# Substitutions in a minibinder for a bacterial DUF86 domain-containing protein

The target, a bacterial DUF86 domain-containing protein: MKDLLCEYYKNLVQSIQWLEKSFQRCQGIAPDSEENIEKLETFAARFSRSVDILINKFLRSLDLAELESVERRLDSVIRAEKRGFVENYEELIELKNLRNELAHEYLEELFLQKIALVEEYSKKLFQIVQRIDWYMKNSNFCE

The starting minibinder: MSEFLERLRRKLAEGMPNDRELYEALIDYLERKGADDKESVIEAAKKYYREQLERGANPVKAFALWLVAVYLAMKGV

Predicted complex (target, then binder):
Amino acid sequence: MKDLLCEYYKNLVQSIQWLEKSFQRCQGIAPDSEENIEKLETFAARFSRSVDILINKFLRSLDLAELESVERRLDSVIRAEKRGFVENYEELIELKNLRNELAHEYLEELFLQKIALVEEYSKKLFQIVQRIDWYMKNSNFCE
Amino acid sequence: MSEFLERLRRKLAEGMPNDRELYEALIDYLERKGADDKESVIEAAKKYYREQLERGANPVKAFALWLVAVYLAMKGV
């Protein structure tokens, strides 16, 4: 269990580093070229990957490593709030909802409106992973 | 109002139906600046976005409007 947790933690941190690059590269750009459209699509994809690793892999594996119940997904996000990763577990639900919306968007206008949320929610995701980093370093799970 | 701006306004109404005040303000700005074709609209929309941020507008809404408006202008409709 701890080996899998540490793998997911490493994957999460690595995915955040790539997301940060897209966040920076997408500052002040608009879809006025194919290159810029590709940058915006990459940004959304990296956001979605990071949210998936965080919620579906890391938080679940942390619960298992601490011998917590994993029967309900809501319990995992509520526990993240108690651990101090977020101020309100609904922030994690919002991240997951946006990730799910991005997976279903087939119209470019709707996708672009979601990109504006991706930029805002990435800031929250960076703060969450920073708190996770503090937690993991203080817990000695992944020495 | 130019034909290009009328088409853009209709497309914004279709793509952002709940944000009428937002896109109407952009259209008014574009009209005042004389932006009436693809390249002039794209240039003016960028200036509008920056001005809105400087004035403390909601950054998510301002960014969403800018992205959609530029996309629609690039399509030419």

All structures and binding effects described here are computed, and none is measured.

## p.Trp66Val

Q: Would the p.Trp66Val variant be preferred over the reference, the best design so far, in predicted binding?

A: No, the reference is predicted to bind far better. Trp66, in the binder's fourth helix, lies against the target loop at Gly28, Ile29 and Ala30. With valine there, no reliable complex emerges, perhaps because so small a side chain cannot cover the loop.

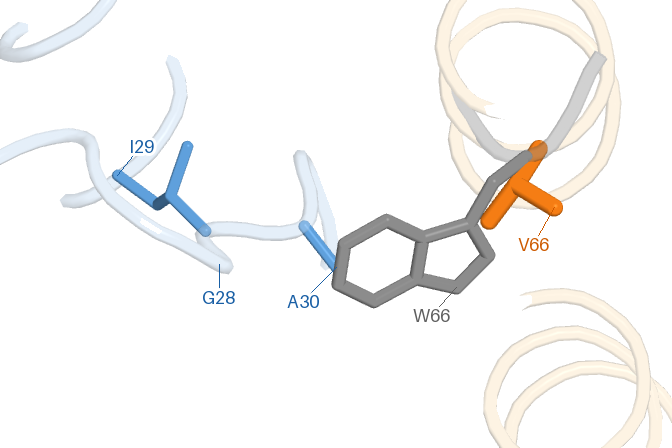
Close-up of p.Trp66Val, with the old side chain gray, the new one orange, and target Gly28, Ile29 and Ala30 blue. Throughout, dashed lines are the polar contacts of just the one model drawn; some don't hold up in repeat predictions, and the text doesn't count them.

## p.Met16Leu

Q: What is the predicted binding consequence of p.Met16Leu?

A: Decline, and a large one. Met16, in a binder loop, touches target Gln113, and leucine does the same. The contacts do not explain the loss.

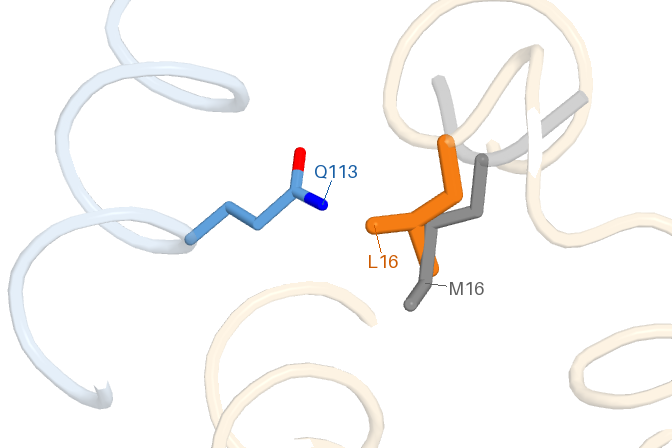
Binder p.Met16Leu beside target Gln113.

## p.Val70Thr

Q: Does p.Val70Thr improve predicted binding?

A: Yes, and this variant becomes the reference. In the binder's fourth helix, threonine meets the same target residues as valine: Ala30, Pro31 and Asp32. It keeps the compact, branched shape but trades a methyl for a hydroxyl. That may suit the polar surroundings of Asp32, although no new hydrogen bond appears.

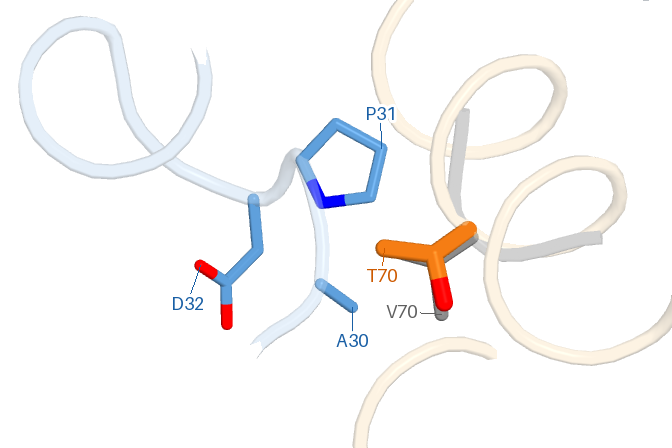
Binder p.Val70Thr with target Ala30, Pro31 and Asp32.

## p.Val60Phe

Q: What is expected to happen to binding in the p.Val60Phe variant?

A: It likely drops sharply. Val60, early in the binder's fourth helix, nestles against Ala116, Leu117 and Glu120 on a target helix. Phenylalanine leaves the binder without a dependable placement, suggesting that the ring is too bulky for this spot.

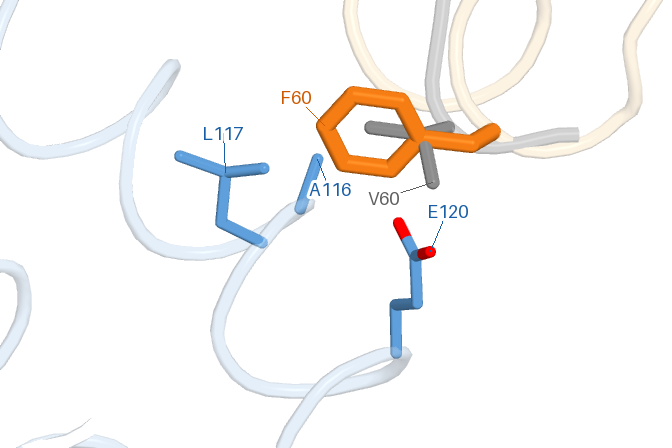
Binder p.Val60Phe with target Ala116, Leu117 and Glu120.

## p.Leu67Gln

Q: Rate p.Leu67Gln for predicted binding: helps, hurts, or neutral?

A: Hurts, badly. Leu67, midway along the binder's fourth helix, bridges Ala30 and Pro31 in the target loop and Leu112 and Ile115 in the target helix. The glutamine variant yields no convincing bound structure. A polar amide is probably costly to bury among these nonpolar groups.

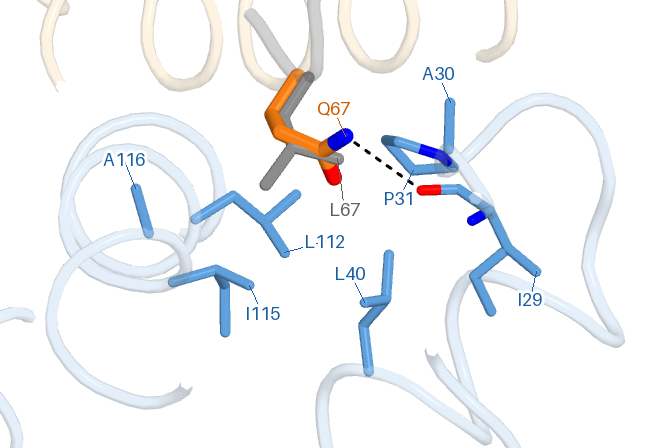
Binder p.Leu67Gln among target residues including Ala30, Pro31, Leu112 and Ile115.

## p.Leu72Asn

Q: Would the p.Leu72Asn variant be expected to engage the target better than the reference?

A: No, the reference is predicted to bind much better. Leu72, in the binder's fourth helix, rests against target Glu109. Asparagine hydrogen-bonds to that glutamate instead, while binder Leu67 loses contact with target Leu112. The new bond apparently cannot repay the lost packing, and asparagine is also a poorer helix former.

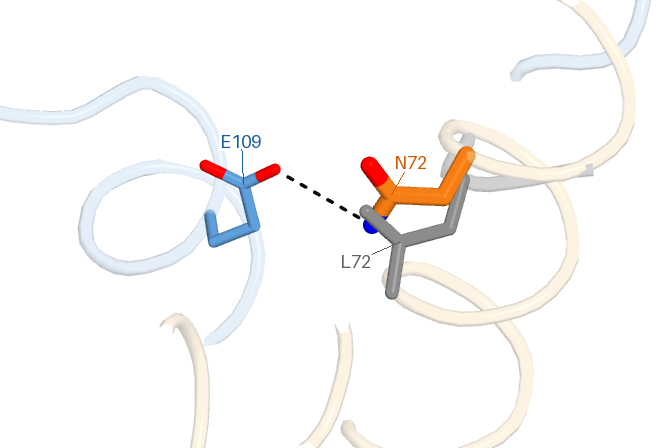
Binder p.Leu72Asn beside target Glu109.

## p.Trp66His

Q: What verdict describes the predicted effect of p.Trp66His on binding?

A: Decline. Histidine replaces tryptophan's packing across target Gly28, Ile29 and Ala30 with a hydrogen bond to the Ile29 backbone. Binder Lys46 gains a salt bridge to target Asp32, and binder Leu67 trades target Ala30 for Leu40. These gains seem to be worth less than the broad ring's coverage of the loop.

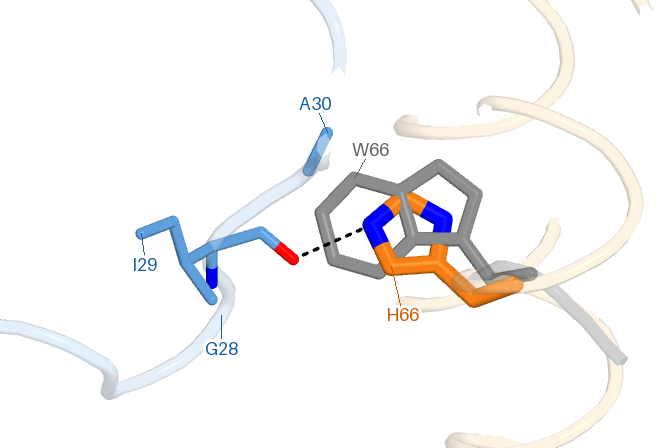
Binder p.Trp66His with target Gly28, Ile29 and Ala30.

## p.Thr70Arg

Q: Is p.Thr70Arg predicted to improve binding?

A: No, it makes predicted binding far worse. Binder Thr70 sits against target Ala30, Pro31 and Asp32. Arginine could in principle pair with the aspartate, but the variant has no reliably modelled complex. A site that accepts valine and threonine may lack room for such a long side chain.

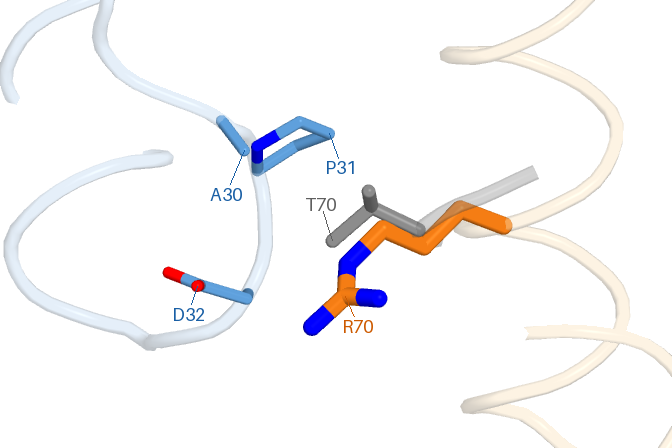
Binder p.Thr70Arg with target Ala30, Pro31 and Asp32.

## p.Met74Phe

Q: What happens to predicted binding in the p.Met74Phe variant?

A: It likely goes up, and this variant, which retains Thr70, becomes the reference. Near the end of the binder's fourth helix, methionine touches only target Asp32, whereas phenylalanine also reaches Ser33 and Ile37. Binder Tyr71 now meets target Ile37 too, and binder Ile42 meets target Asp32. The ring plausibly extends the nonpolar packing at this edge of the interface.

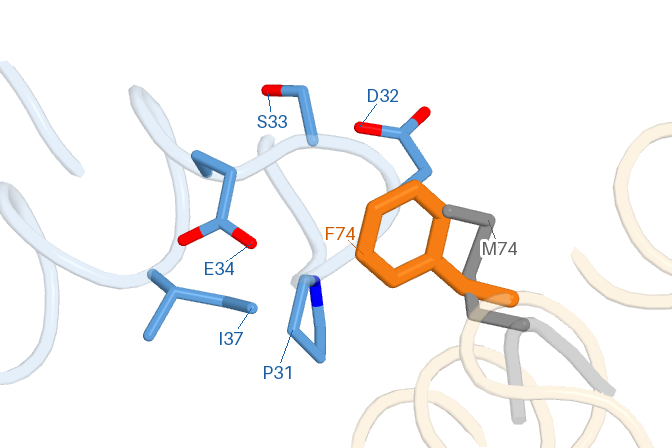
Binder p.Met74Phe near target residues including Asp32, Ser33 and Ile37.

## p.Ile42Phe

Q: Is p.Ile42Phe predicted to help, hurt, or be neutral for binding?

A: It hurts considerably. Ile42, in the binder's third helix, touches target Asp32, but phenylalanine contacts Ala30 instead. Binder Trp66 gains a hydrogen bond to the target Ile29 backbone while giving up its packing against Gly28 and Ile29, and binder Leu67 loses target Ala30. The added ring appears to crowd its neighbors off the loop.

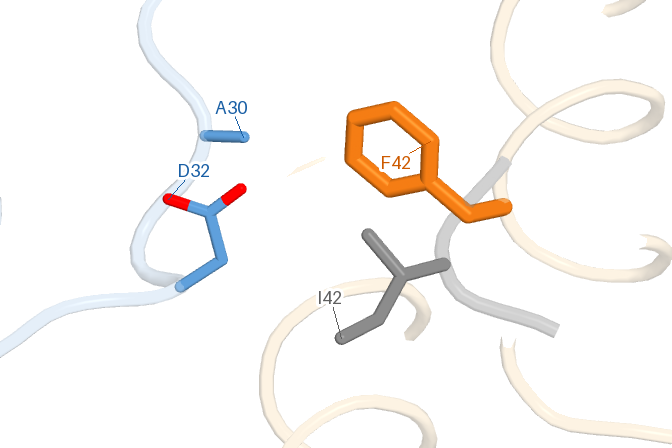
Binder p.Ile42Phe with target Ala30 and Asp32.

## p.Leu67His

Q: Would predicted binding favor the p.Leu67His variant over the reference?

A: No, the reference is expected to bind better. Histidine hydrogen-bonds to the target Ile29 backbone and touches Ala30, Pro31 and Leu40, but lacks leucine's contacts with Leu112 and Ile115. Binder Phe63 and Tyr71 pick up target Ile115 and Glu109, respectively, while binder Met16 and Val68 lose target Gln113 and Glu109. As with glutamine, a polar group seems a poor match for this nonpolar patch.

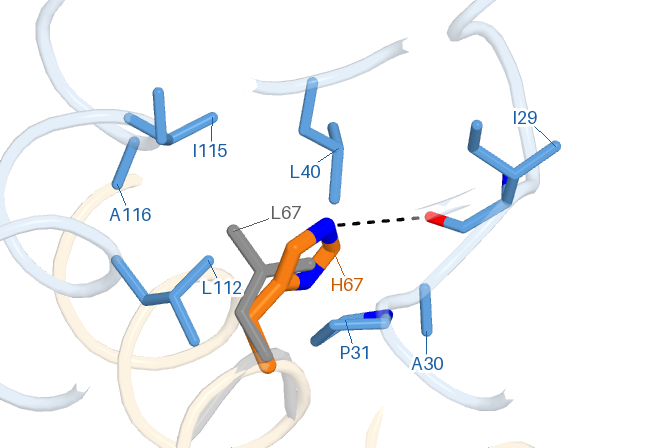
Binder p.Leu67His among target residues including Ile29, Leu40, Leu112 and Ile115.

## p.Thr70Leu

Q: How does p.Thr70Leu affect predicted binding?

A: Decline, by a wide margin. Leucine keeps threonine's contacts with target Ala30 and Pro31 but misses Asp32. Binder Ile42 also loses target Asp32, binder Leu67 loses target Ala30, and binder Val68 loses target Glu109. Together with the arginine result, this suggests that longer side chains spoil the fit at position 70, whether charged or nonpolar.

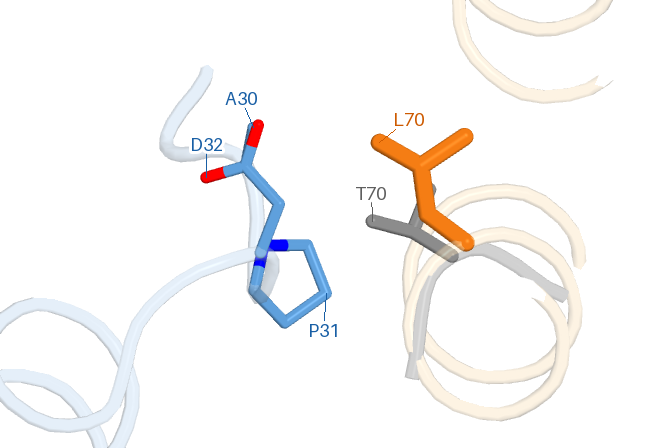
Binder p.Thr70Leu with target Ala30, Pro31 and Asp32.

## p.Phe63Arg

Q: Does p.Phe63Arg improve the computed binding?

A: Yes, and it joins Thr70 and Phe74 in the new reference. Phe63, in the binder's fourth helix, lies against target Ala116 and Glu119. Arginine keeps both contacts and adds a salt bridge to Glu119 and hydrogen bonds to the backbone of target Cys26 and Ile29, although binder Leu67 loses target Ala30. Arginine's stem can pack while its charged tip reaches polar partners, which probably accounts for the gain.

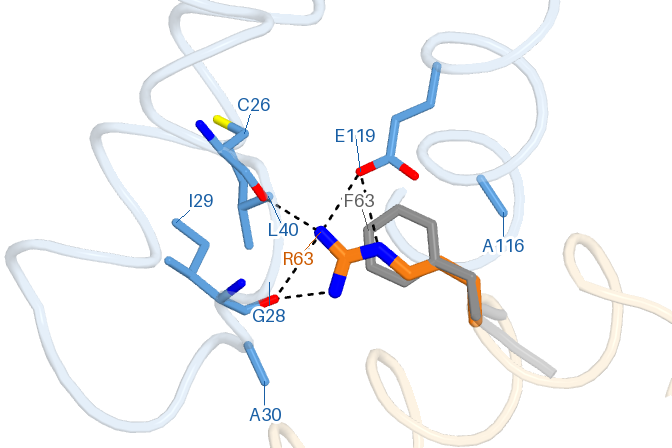
Binder p.Phe63Arg among target residues including Cys26, Ile29, Ala116 and Glu119.

## p.Leu67Phe

Q: What is binding predicted to do in the p.Leu67Phe variant?

A: It likely goes down. Binder Leu67 now contacts target Pro31, Leu40, Leu112 and Ile115. Phenylalanine adds Ala30 and Ala116 but drops Leu112, and binder Val60 loses target Ala116. Binder Arg63 exchanges its hydrogen bonds to target Cys26 and Ile29 for one to the Ala116 backbone and a salt bridge to Glu120. Shape seems to matter here as well as nonpolar character, since the larger ring unsettles its neighbors.

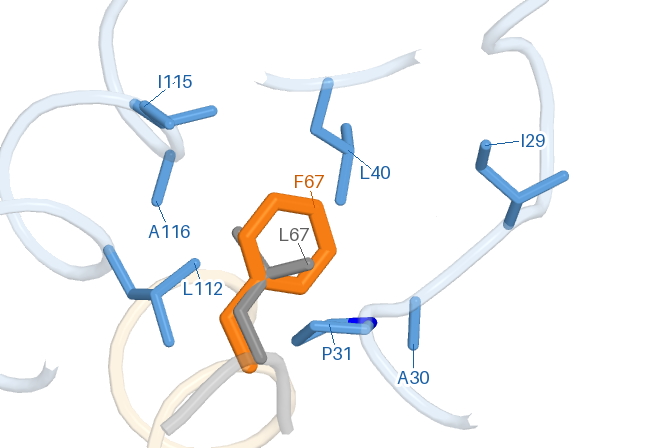
Binder p.Leu67Phe among target residues including Ala30, Leu40, Leu112 and Ala116.

## p.Gly15Val

Q: Rate the predicted binding effect of p.Gly15Val: helps, hurts, or neutral?

A: Helps, and the substitution is carried into the reference. Gly15, in the binder's first helix, only grazes target Glu109, Leu110 and Gln113, whereas valine packs against Glu109. Binder Leu67 trades target Pro31 for Ala116, and binder Met16 and Ala64 lose target Gln113. Valine may fill a gap that glycine leaves, though these mixed changes only partly explain the gain.

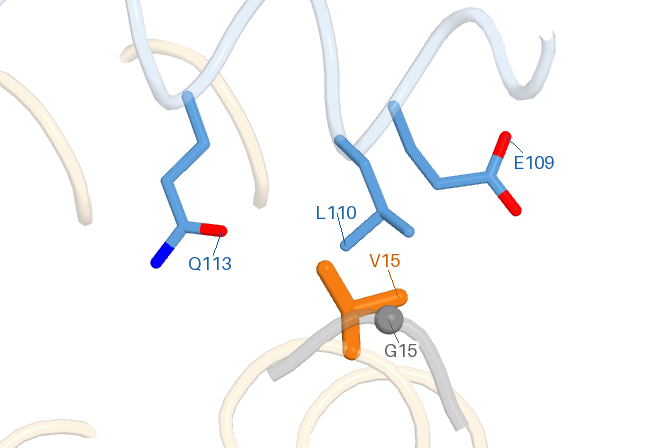
Binder p.Gly15Val with target Glu109, Leu110 and Gln113.

## p.Trp66Arg

Q: Would the p.Trp66Arg variant be preferred over the reference in modelled binding?

A: No, the reference is predicted to bind far better. Like histidine, arginine hydrogen-bonds to the target Ile29 backbone but forfeits tryptophan's packing over Gly28, Ile29 and Ala30. Binder Leu67 regains target Pro31 and loses Leu112. The results with valine, histidine and arginine all suggest that this loop favors a broad aromatic surface.

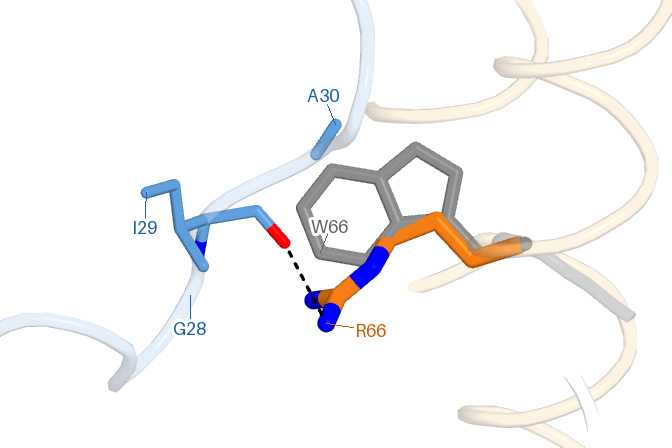
Binder p.Trp66Arg with target Gly28, Ile29 and Ala30.

## The resulting design

The best design combines p.Gly15Val, p.Phe63Arg, p.Val70Thr and p.Met74Phe. It is predicted to bind far better than the starting minibinder, and its interface is modelled with confidence.

Its sequence: MSEFLERLRRKLAEVMPNDRELYEALIDYLERKGADDKESVIEAAKKYYREQLERGANPVKARALWLVATYLAFKGV

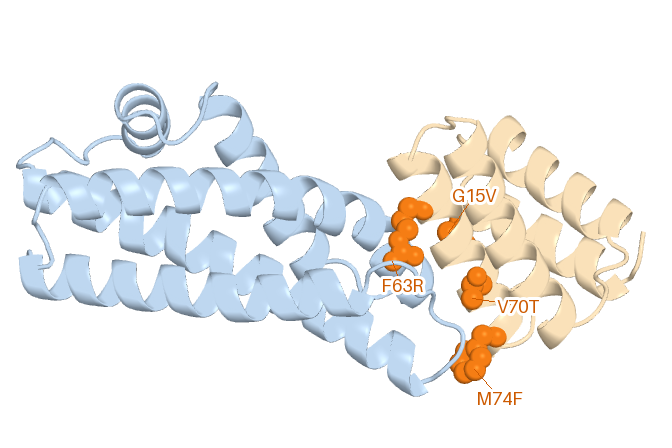
The whole final complex, with the target pale blue, the binder pale orange, and side chains that differ from the start shown as orange spheres.

## What this target wants from a binder

The predictions favor a binder helix that spans the target's Gly28 to Ser33 loop and the helical surface from Glu108 to Glu120. At its center, they prefer Leu67 against target Leu40, Leu112, Ile115 and Ala116, with the broad ring of Trp66 covering the loop. Compact, branched side chains suit the apparently tight spots: valine at binder position 60, threonine at 70 and isoleucine at 42.

Larger side chains are favored where they find additional partners. Binder Arg63 links target Glu119 to the backbone of Cys26 and Ile29, Phe74 reaches target Ile37, and Val15 meets target Glu109. Binder Val68 and Tyr71 also form part of the interface, but no variant tests them. Met16 and Leu72 fare better than the single replacement tried for each, though neither is among the final contacts.

The predictions argue against extra bulk at binder positions 42, 60, 67 and 70, and against polar side chains at 67. They also disfavor giving up packing for a hydrogen bond, as happens at 66, 67 and 72. Polar bonds look most useful when, as with Arg63, the side chain keeps its existing packing too.